# Side-chain swaps in a minibinder against FliS

The target is the flagellar protein FliS from Sulfobacillus, a member of a family of flagellin chaperones.

Target sequence: MRRGNIFMDMDASLSAYQQSQVLSDNPDYLGRELYRAVYRDLLSMKSALEQQKWDQLVNQGTHAQWIISALHDVADTSTRAGQDFKTLHRGLWEYLNDIMRRHDSKTLEEVTQVVVDLIHQLDQRLSVSDNRQVAGLGWSG

Starting binder, 66 residues: MTFDEIREELFESLAEKLGEEYSEESLKILVYHLRLFARGPIESGKSREEVIEILAKKGKKILEEQ

Folding the sequences together gives this model.
Amino acid sequence: MRRGNIFMDMDASLSAYQQSQVLSDNPDYLGRELYRAVYRDLLSMKSALEQQKWDQLVNQGTHAQWIISALHDVADTSTRAGQDFKTLHRGLWEYLNDIMRRHDSKTLEEVTQVVVDLIHQLDQRLSVSDNRQVAGLGWSG
Amino acid sequence: MTFDEIREELFESLAEKLGEEYSEESLKILVYHLRLFARGPIESGKSREEVIEILAKKGKKILEEQ
Repeated sequence: MRRGNIFMDMDASLSAYQQSQVLSDNPDYLGRELYRAVYRDLLSMKSALEQQKWDQLVNQGTHAQWIISALHDVADTSTRAGQDFKTLHRGLWEYLNDIMRRHDSKTLEEVTQVVVDLIHQLDQRLSVSDNRQVAGLGWSG
Repeated sequence: MTFDEIREELFESLAEKLGEEYSEESLKILVYHLRLFARGPIESGKSREEVIEILAKKGKKILEEQ
């Protein structure tokens, strides 16, 4: 039995990820995926709070903070919107600290709703962009 | 009342007060941010109009301190 060739075992999700990156040069696609990852961390943090699993709370909270820091760093501060997002992401980062330090489930609920709102808005922006991209496809014989 | 119930009216209040200085996108982002400050005012028993005014003032302060 030959050992698996790493190239033959290329993860199907890696291939799909590479195709998604080609199709999604739009920063909104990346942003939505990052907020979705934060959302999954927040759900795990909620479970950790309910079960008093403090190591899980910190592990997932710091992972969420790392993603929020990446979002903070990519903001284009030459634009007003970029400055506004930077301020929002700093607030979310600070609230994640409060959740981990104080075990504050109410703050976790509020942070979760903000992230849900952001995902929803990016879903709407990407739906409009996809429709324009499809409508703009010129198929010339 | 909930934040979702007042969100559109809050945005309109911000647009009325700040729309000449700040874009619609900036005010929308600000509304997302303002959710983080809404629990206290909403739970205080204040009227819908009072809550919106408190949050709009907070929003203006946030933008001025950037």

The site is mostly helical and runs from target R80 to R125, so any residue numbered 80 or above belongs to FliS. It offers hydrophobic side chains, including F85, L88, Y95, V114 and L118, among charged ones such as D84, K106, E110 and D117. The binder meets it mainly through helix 2.

Every complex described here is a model, and every binding outcome is computed rather than measured. Each step makes one or two swaps in the incumbent, the best design so far.

## Step 1: Y32→F/L36→H

Y32→F/L36→H in the binder is expected to lower affinity for FliS. In the incumbent's helix 2, Y32 lies against target D117, L118 and Q121, and L36 nestles among L92, Y95, V111 and V114. The variant has no reliable placement. A polar histidine in that greasy patch is the likelier culprit, but the lost tyrosine hydroxyl cannot be excluded.

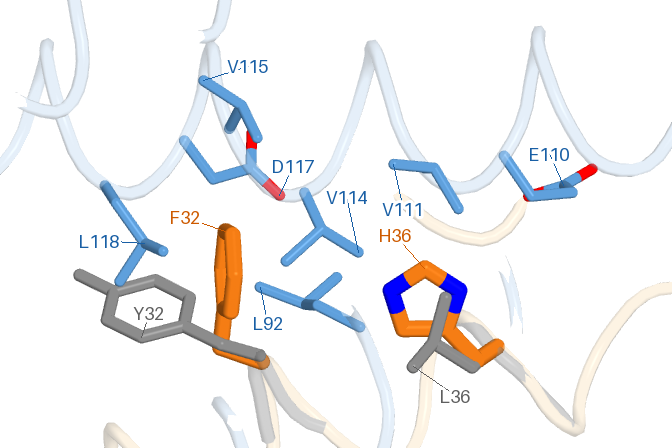
Y32→F/L36→H laid onto the earlier pose near target L92, V111, V114 and L118, with old side chains gray, new ones orange and target residues blue. These views use one predicted model apiece and draw its polar contacts as dashes; a bond that most other predictions lack is treated as absent in the text.

## Step 2: R35→K

Given R35→K, predicted binding drops. From helix 2, R35 leans on target Q113 and V114 and forms a salt bridge with D117. Lysine keeps the charge, yet the docking becomes uncertain, which suggests that arginine's reach or its flat guanidinium group matters too.

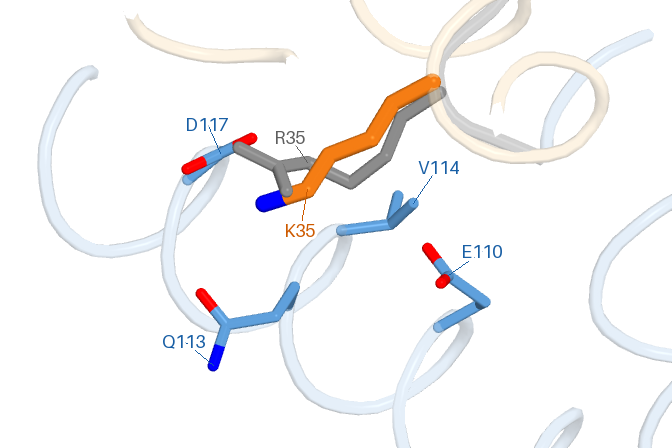
R35→K superposed on the earlier pose, beside target Q113, V114 and D117.

## Step 3: K28→Q

For the K28→Q variant, modelled binding is stronger than the incumbent's. K28, on helix 2, has no consistent partner, and glutamine only grazes target Q121, so the contacts do little to explain the gain. The swap is carried forward.

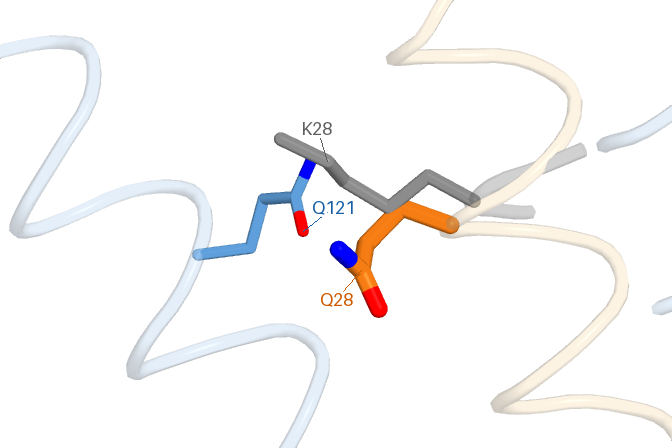
K28→Q beside target Q121.

## Step 4: S26→M/Q66→Y

In the S26→M/Q66→Y variant, the predicted association is far weaker than in the incumbent. S26 on helix 2 and the C-terminal Q66 both hydrogen-bond to target D84, and Q66 also bonds to T87 and rests on Q83. With bulkier, less polar replacements, no convincing complex forms. Either swap could be upsetting this polar network.

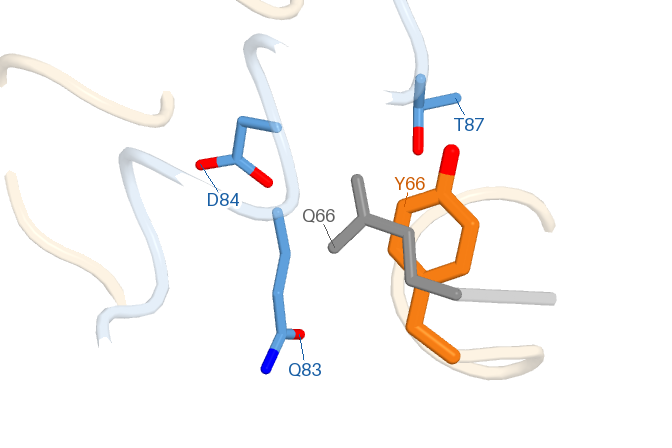
Q66→Y laid onto the earlier pose, with target Q83, D84 and T87.

## Step 5: R39→E

The R39→E variant's computed affinity is far lower than the incumbent's. R39, late in helix 2, lies along target K106 and hydrogen-bonds to its backbone. The glutamate variant finds no dependable pose. A carboxylate cannot donate that bond, and nearby target D104 and E110 probably repel it.

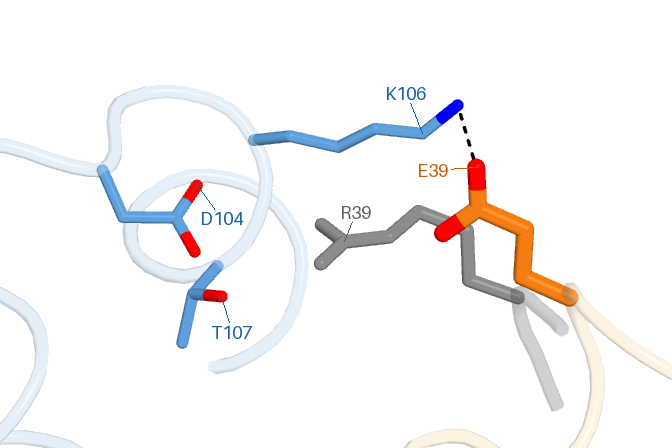
R39→E with target D104, K106 and T107.

## Step 6: L36→I

Against FliS, the L36→I variant is predicted to perform far worse than the incumbent. L36 fits among target L92, Y95, E110, V111 and V114, with a backbone hydrogen bond to Y95. Its isomer leaves the binding mode unresolved. Shape seems to count here: branching at the β-carbon may fit the patch poorly, and it suits a helix less well.

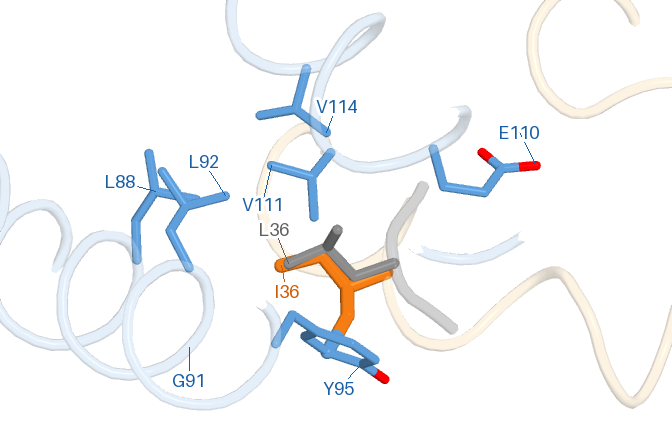
L36→I among target L92, Y95, E110, V111 and V114.

## Step 7: A15→K/Y32→I

A15→K/Y32→I is expected to raise affinity greatly. Binder position 15, on helix 1, makes no lasting target contact before or after. At 32, isoleucine gives up tyrosine's packing and hydrogen bond with target Q121, keeps D117 and L118, and picks up V114. Binder R39 meanwhile loses its bond to the K106 backbone. A snugger aliphatic fit at 32 is the natural reading, though the swaps are not tested apart. Both are carried forward.

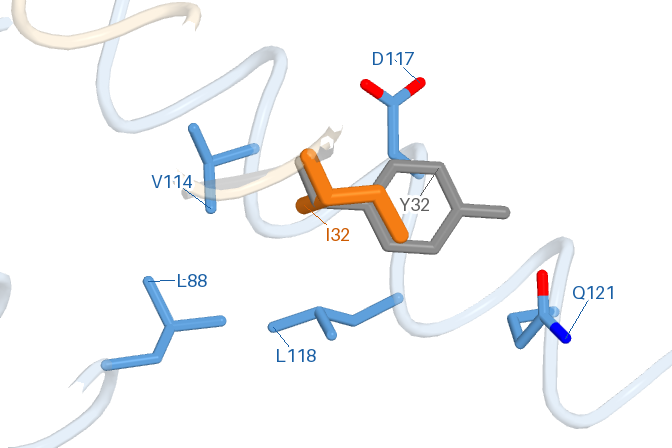
Y32→I with target V114, D117, L118 and Q121.

## Step 8: R35→V/Q66→R

With R35→V/Q66→R, predicted binding drops steeply. Valine cannot replace the salt bridge from R35 to target D117, and arginine may be too long to reproduce the hydrogen bond from Q66 to D84. The variant cannot be placed with confidence, and the blame cannot be divided.

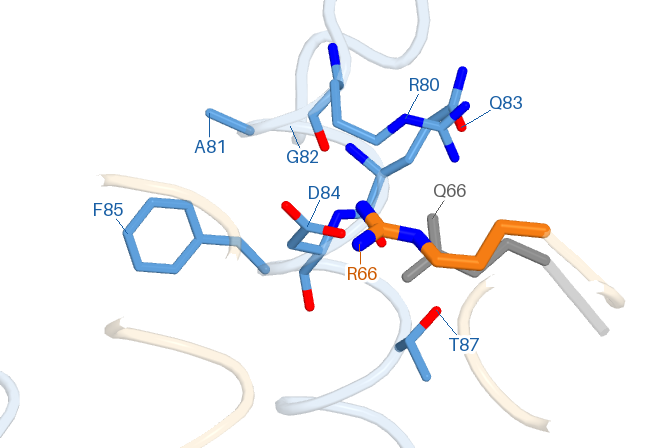
Q66→R superposed on the earlier pose, near target R80, Q83, D84 and T87.

## Step 9: I29→V/E43→R

For I29→V/E43→R, both on helix 2, modelled binding is far weaker than the incumbent's. Valine still meets target D84 and F85, as isoleucine does, but with less bulk. E43 only brushes target K106, whereas arginine sets a positive charge close to that lysine. Repulsion is a plausible cause, and thinner packing may add to it.

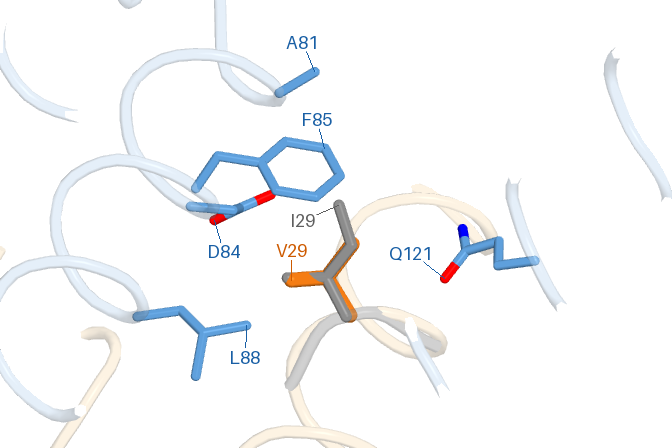
I29→V with target A81, D84, F85 and L88.

## Step 10: I29→F/R39→S

In the I29→F/R39→S variant, the computed hold on FliS is far weaker. The incumbent's R39 now forms salt bridges with target D104 and E110 and a hydrogen bond with T107, a network that short, neutral serine could hardly sustain. Phenylalanine may also crowd the spot where I29 meets D84 and F85. No trustworthy pose emerges to distinguish these explanations.

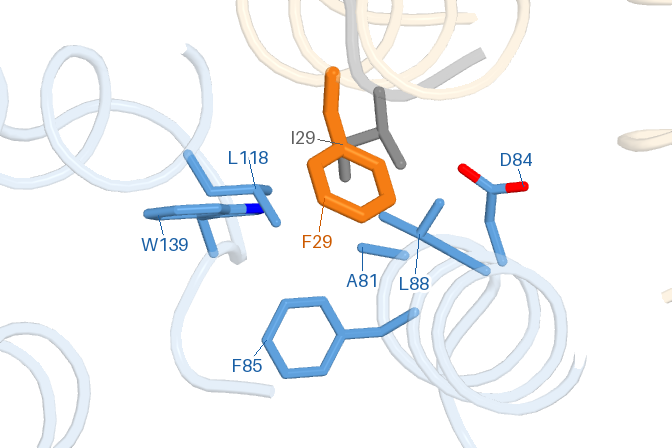
I29→F near target D84, F85, L88 and L118.

## Step 11: S26→H/H33→N

The S26→H/H33→N variant's predicted affinity is much lower than the incumbent's. H26 keeps the hydrogen bond to target D84 and adds packing against R80, A81 and D84. Further along helix 2, however, N33 holds only target L88, where histidine also covers T87. Binder I29 loses D84, and L36 loses V111. The helix may be seated less well overall, despite the added contacts.

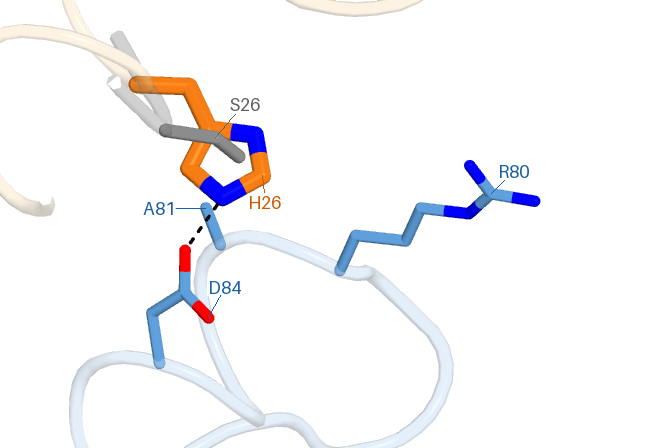
S26→H with target R80, A81 and D84.

## Step 12: Y22→D/E25→Y

The Y22→D/E25→Y variant is predicted to perform better than the incumbent. Binder loop position 22 lets go of target R80. On helix 2, position 25 trades a salt bridge with R125 for tyrosine packing against A81, F85, Q121 and R125. Binder Q28 settles onto Q121, and R39 regains the K106 backbone while losing its links to D104 and T107. The broad aromatic contact plausibly outweighs the losses, though neither swap is tested alone. Both are carried forward.

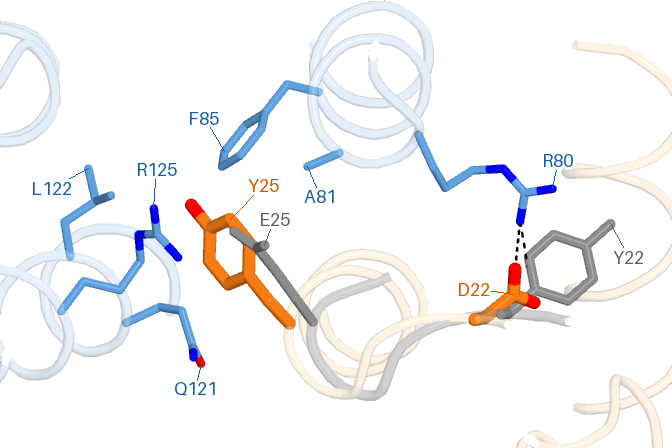
Y22→D/E25→Y with target R80, A81, F85, Q121 and R125.

## Step 13: Q28→S/H33→M

Q28→S/H33→M is expected to lower affinity sharply. In the incumbent, Q28 rests on target Q121 and H33 on T87 and L88, while the variant has no well-defined pose. Serine may be too short to reach, and flexible methionine may be a poor substitute for a compact, polar ring.

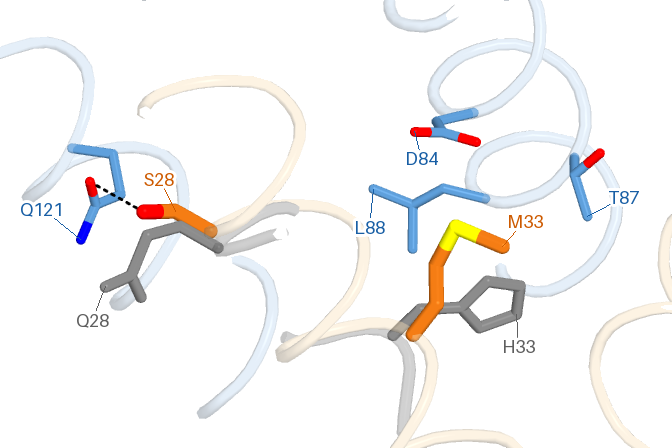
Q28→S/H33→M with target D84, T87, L88 and Q121.

## Step 14: L63→W

Given L63→W, predicted binding stays about level. L63, on helix 3, just skims target R80 and D84. Tryptophan makes fuller contact with R80, but binder R39 loses its hydrogen bond to the K106 backbone. Extra bulk at this rim seems to buy little, and the incumbent keeps its leucine.

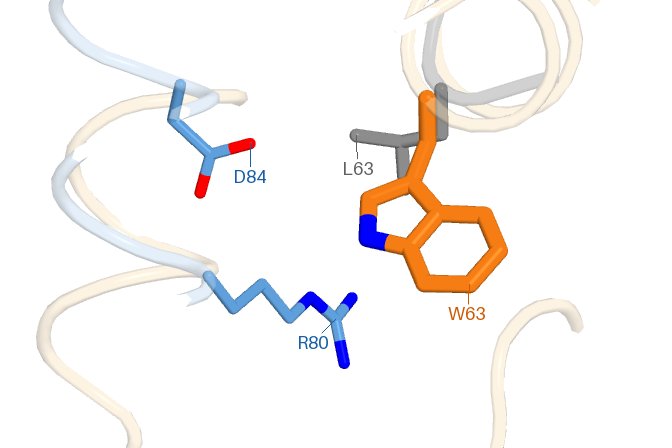
L63→W beside target R80 and D84.

## Step 15: I29→F/H33→F

For I29→F/H33→F, modelled binding is far weaker than the incumbent's. I29 and H33 sit a helical turn apart, together covering target D84, F85, T87 and L88. With phenyl rings at both positions, the binder no longer docks convincingly, perhaps because they hold the helices apart.

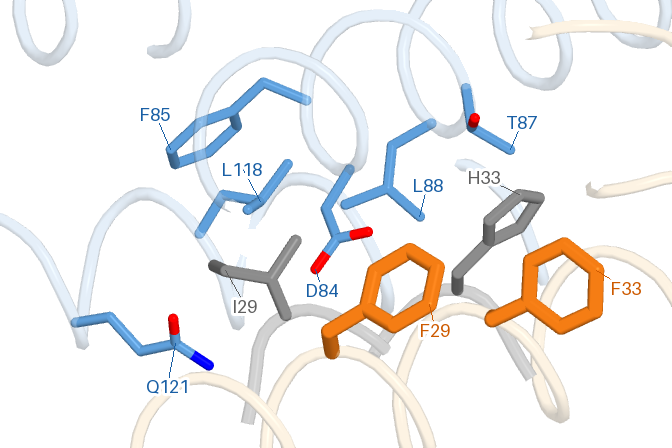
I29→F/H33→F with target D84, F85, T87 and L88.

## Step 16: Y25→E/I29→F

In the Y25→E/I29→F variant, the predicted association is much weaker. Glutamate restores the salt bridge with target R125 but forfeits tyrosine's packing. F29 lies against L88 and L118 instead of D84 and F85. Binder D22 gains contact with R80, while Q28 leaves Q121. Both swaps may contribute, since each abandons target F85.

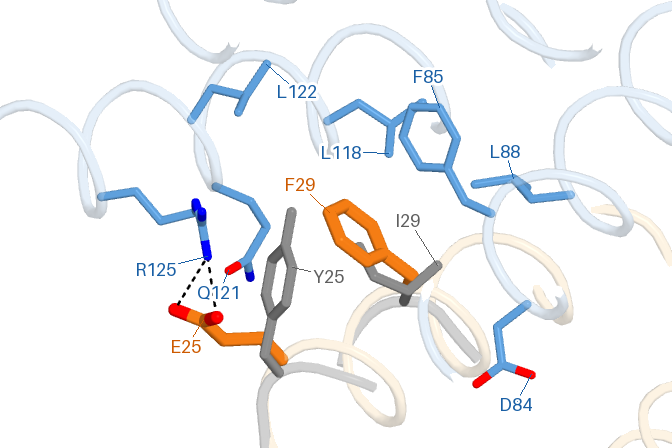
Y25→E/I29→F with target F85, L88, L118, Q121 and R125.

## Step 17: Q28→N/R39→K

The Q28→N/R39→K variant's computed affinity is far lower than the incumbent's. Asparagine still reaches target Q121. Lysine, though, makes only glancing contact with K106, without arginine's bond to that backbone or its salt bridge to E110. This points toward position 39, although the shorter amide at 28 may cost something too.

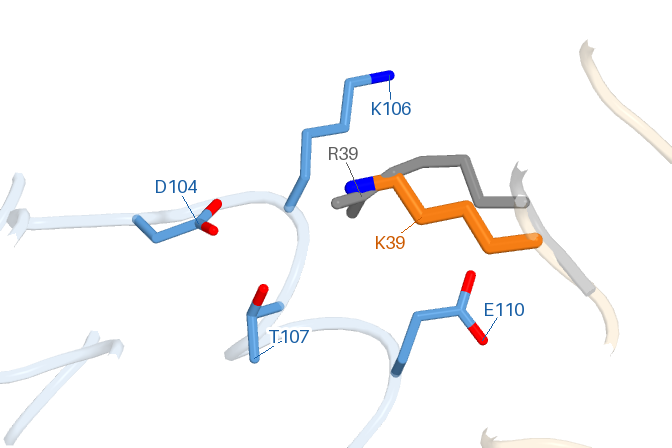
R39→K with target D104, K106, T107 and E110.

## Step 18: R39→H/I62→N

The R39→H/I62→N variant is predicted to perform far worse than the incumbent. Histidine, shorter and mostly neutral, is unlikely to span target K106 and E110 as arginine does. I62 on helix 3 has only marginal contact with target T87, but asparagine there could unsettle the binder's own fold. The modelled complex is too uncertain to say which matters.

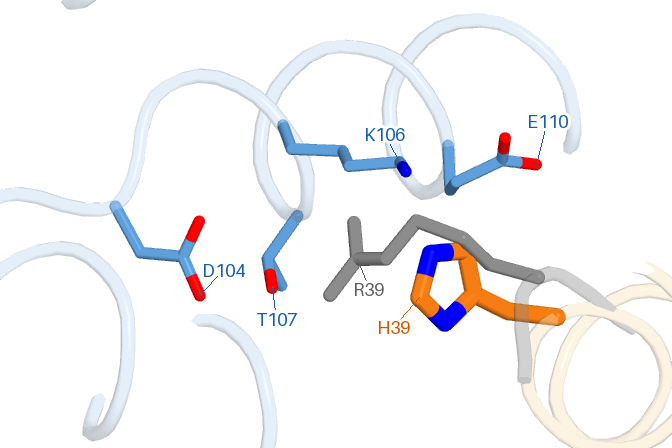
R39→H with target D104, K106, T107 and E110.

## The resulting design and what FliS wants

The best design is the incumbent from step 12, carrying A15→K/Y22→D/E25→Y/K28→Q/Y32→I. It is predicted to bind far better than the start, with a confidently modelled interface.

Final sequence: MTFDEIREELFESLKEKLGEEDSEYSLQILVIHLRLFARGPIESGKSREEVIEILAKKGKKILEEQ

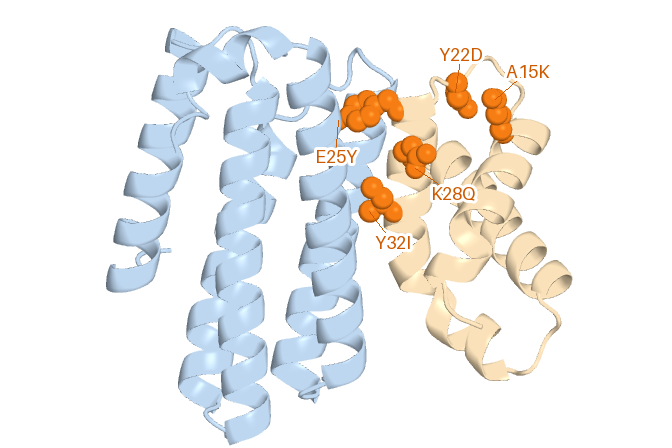
The whole final complex, with FliS pale blue, the binder pale orange and side chains that differ from the start as orange spheres.

The predictions favor a binder whose helix 2 presents a closely fitted hydrophobic stripe: tyrosine at 25 and isoleucine at 29 over target F85, isoleucine at 32 against V114 and L118, and leucine at 36 beside Y95 and V111. The case for leucine is the most direct, since even its isomer fares much worse. The other preferences rest on paired swaps.

Around that stripe, they favor arginine at binder 35 for target D117, which binder R7 also engages, and arginine at 39 for E110 and the K106 backbone. Glutamine is preferred to lysine at 28, beside target Q121. The best design also keeps S26, H33 and Q66 against the surface around target D84 and T87, though none of these is varied alone.

The predictions argue against treating lysine as a stand-in for those arginines, or placing an acid at 39. More tentatively, they disfavor phenylalanine at 29 and a positive charge at 43, next to target K106. Matching each patch in shape and polarity appears to count for more than adding bulk.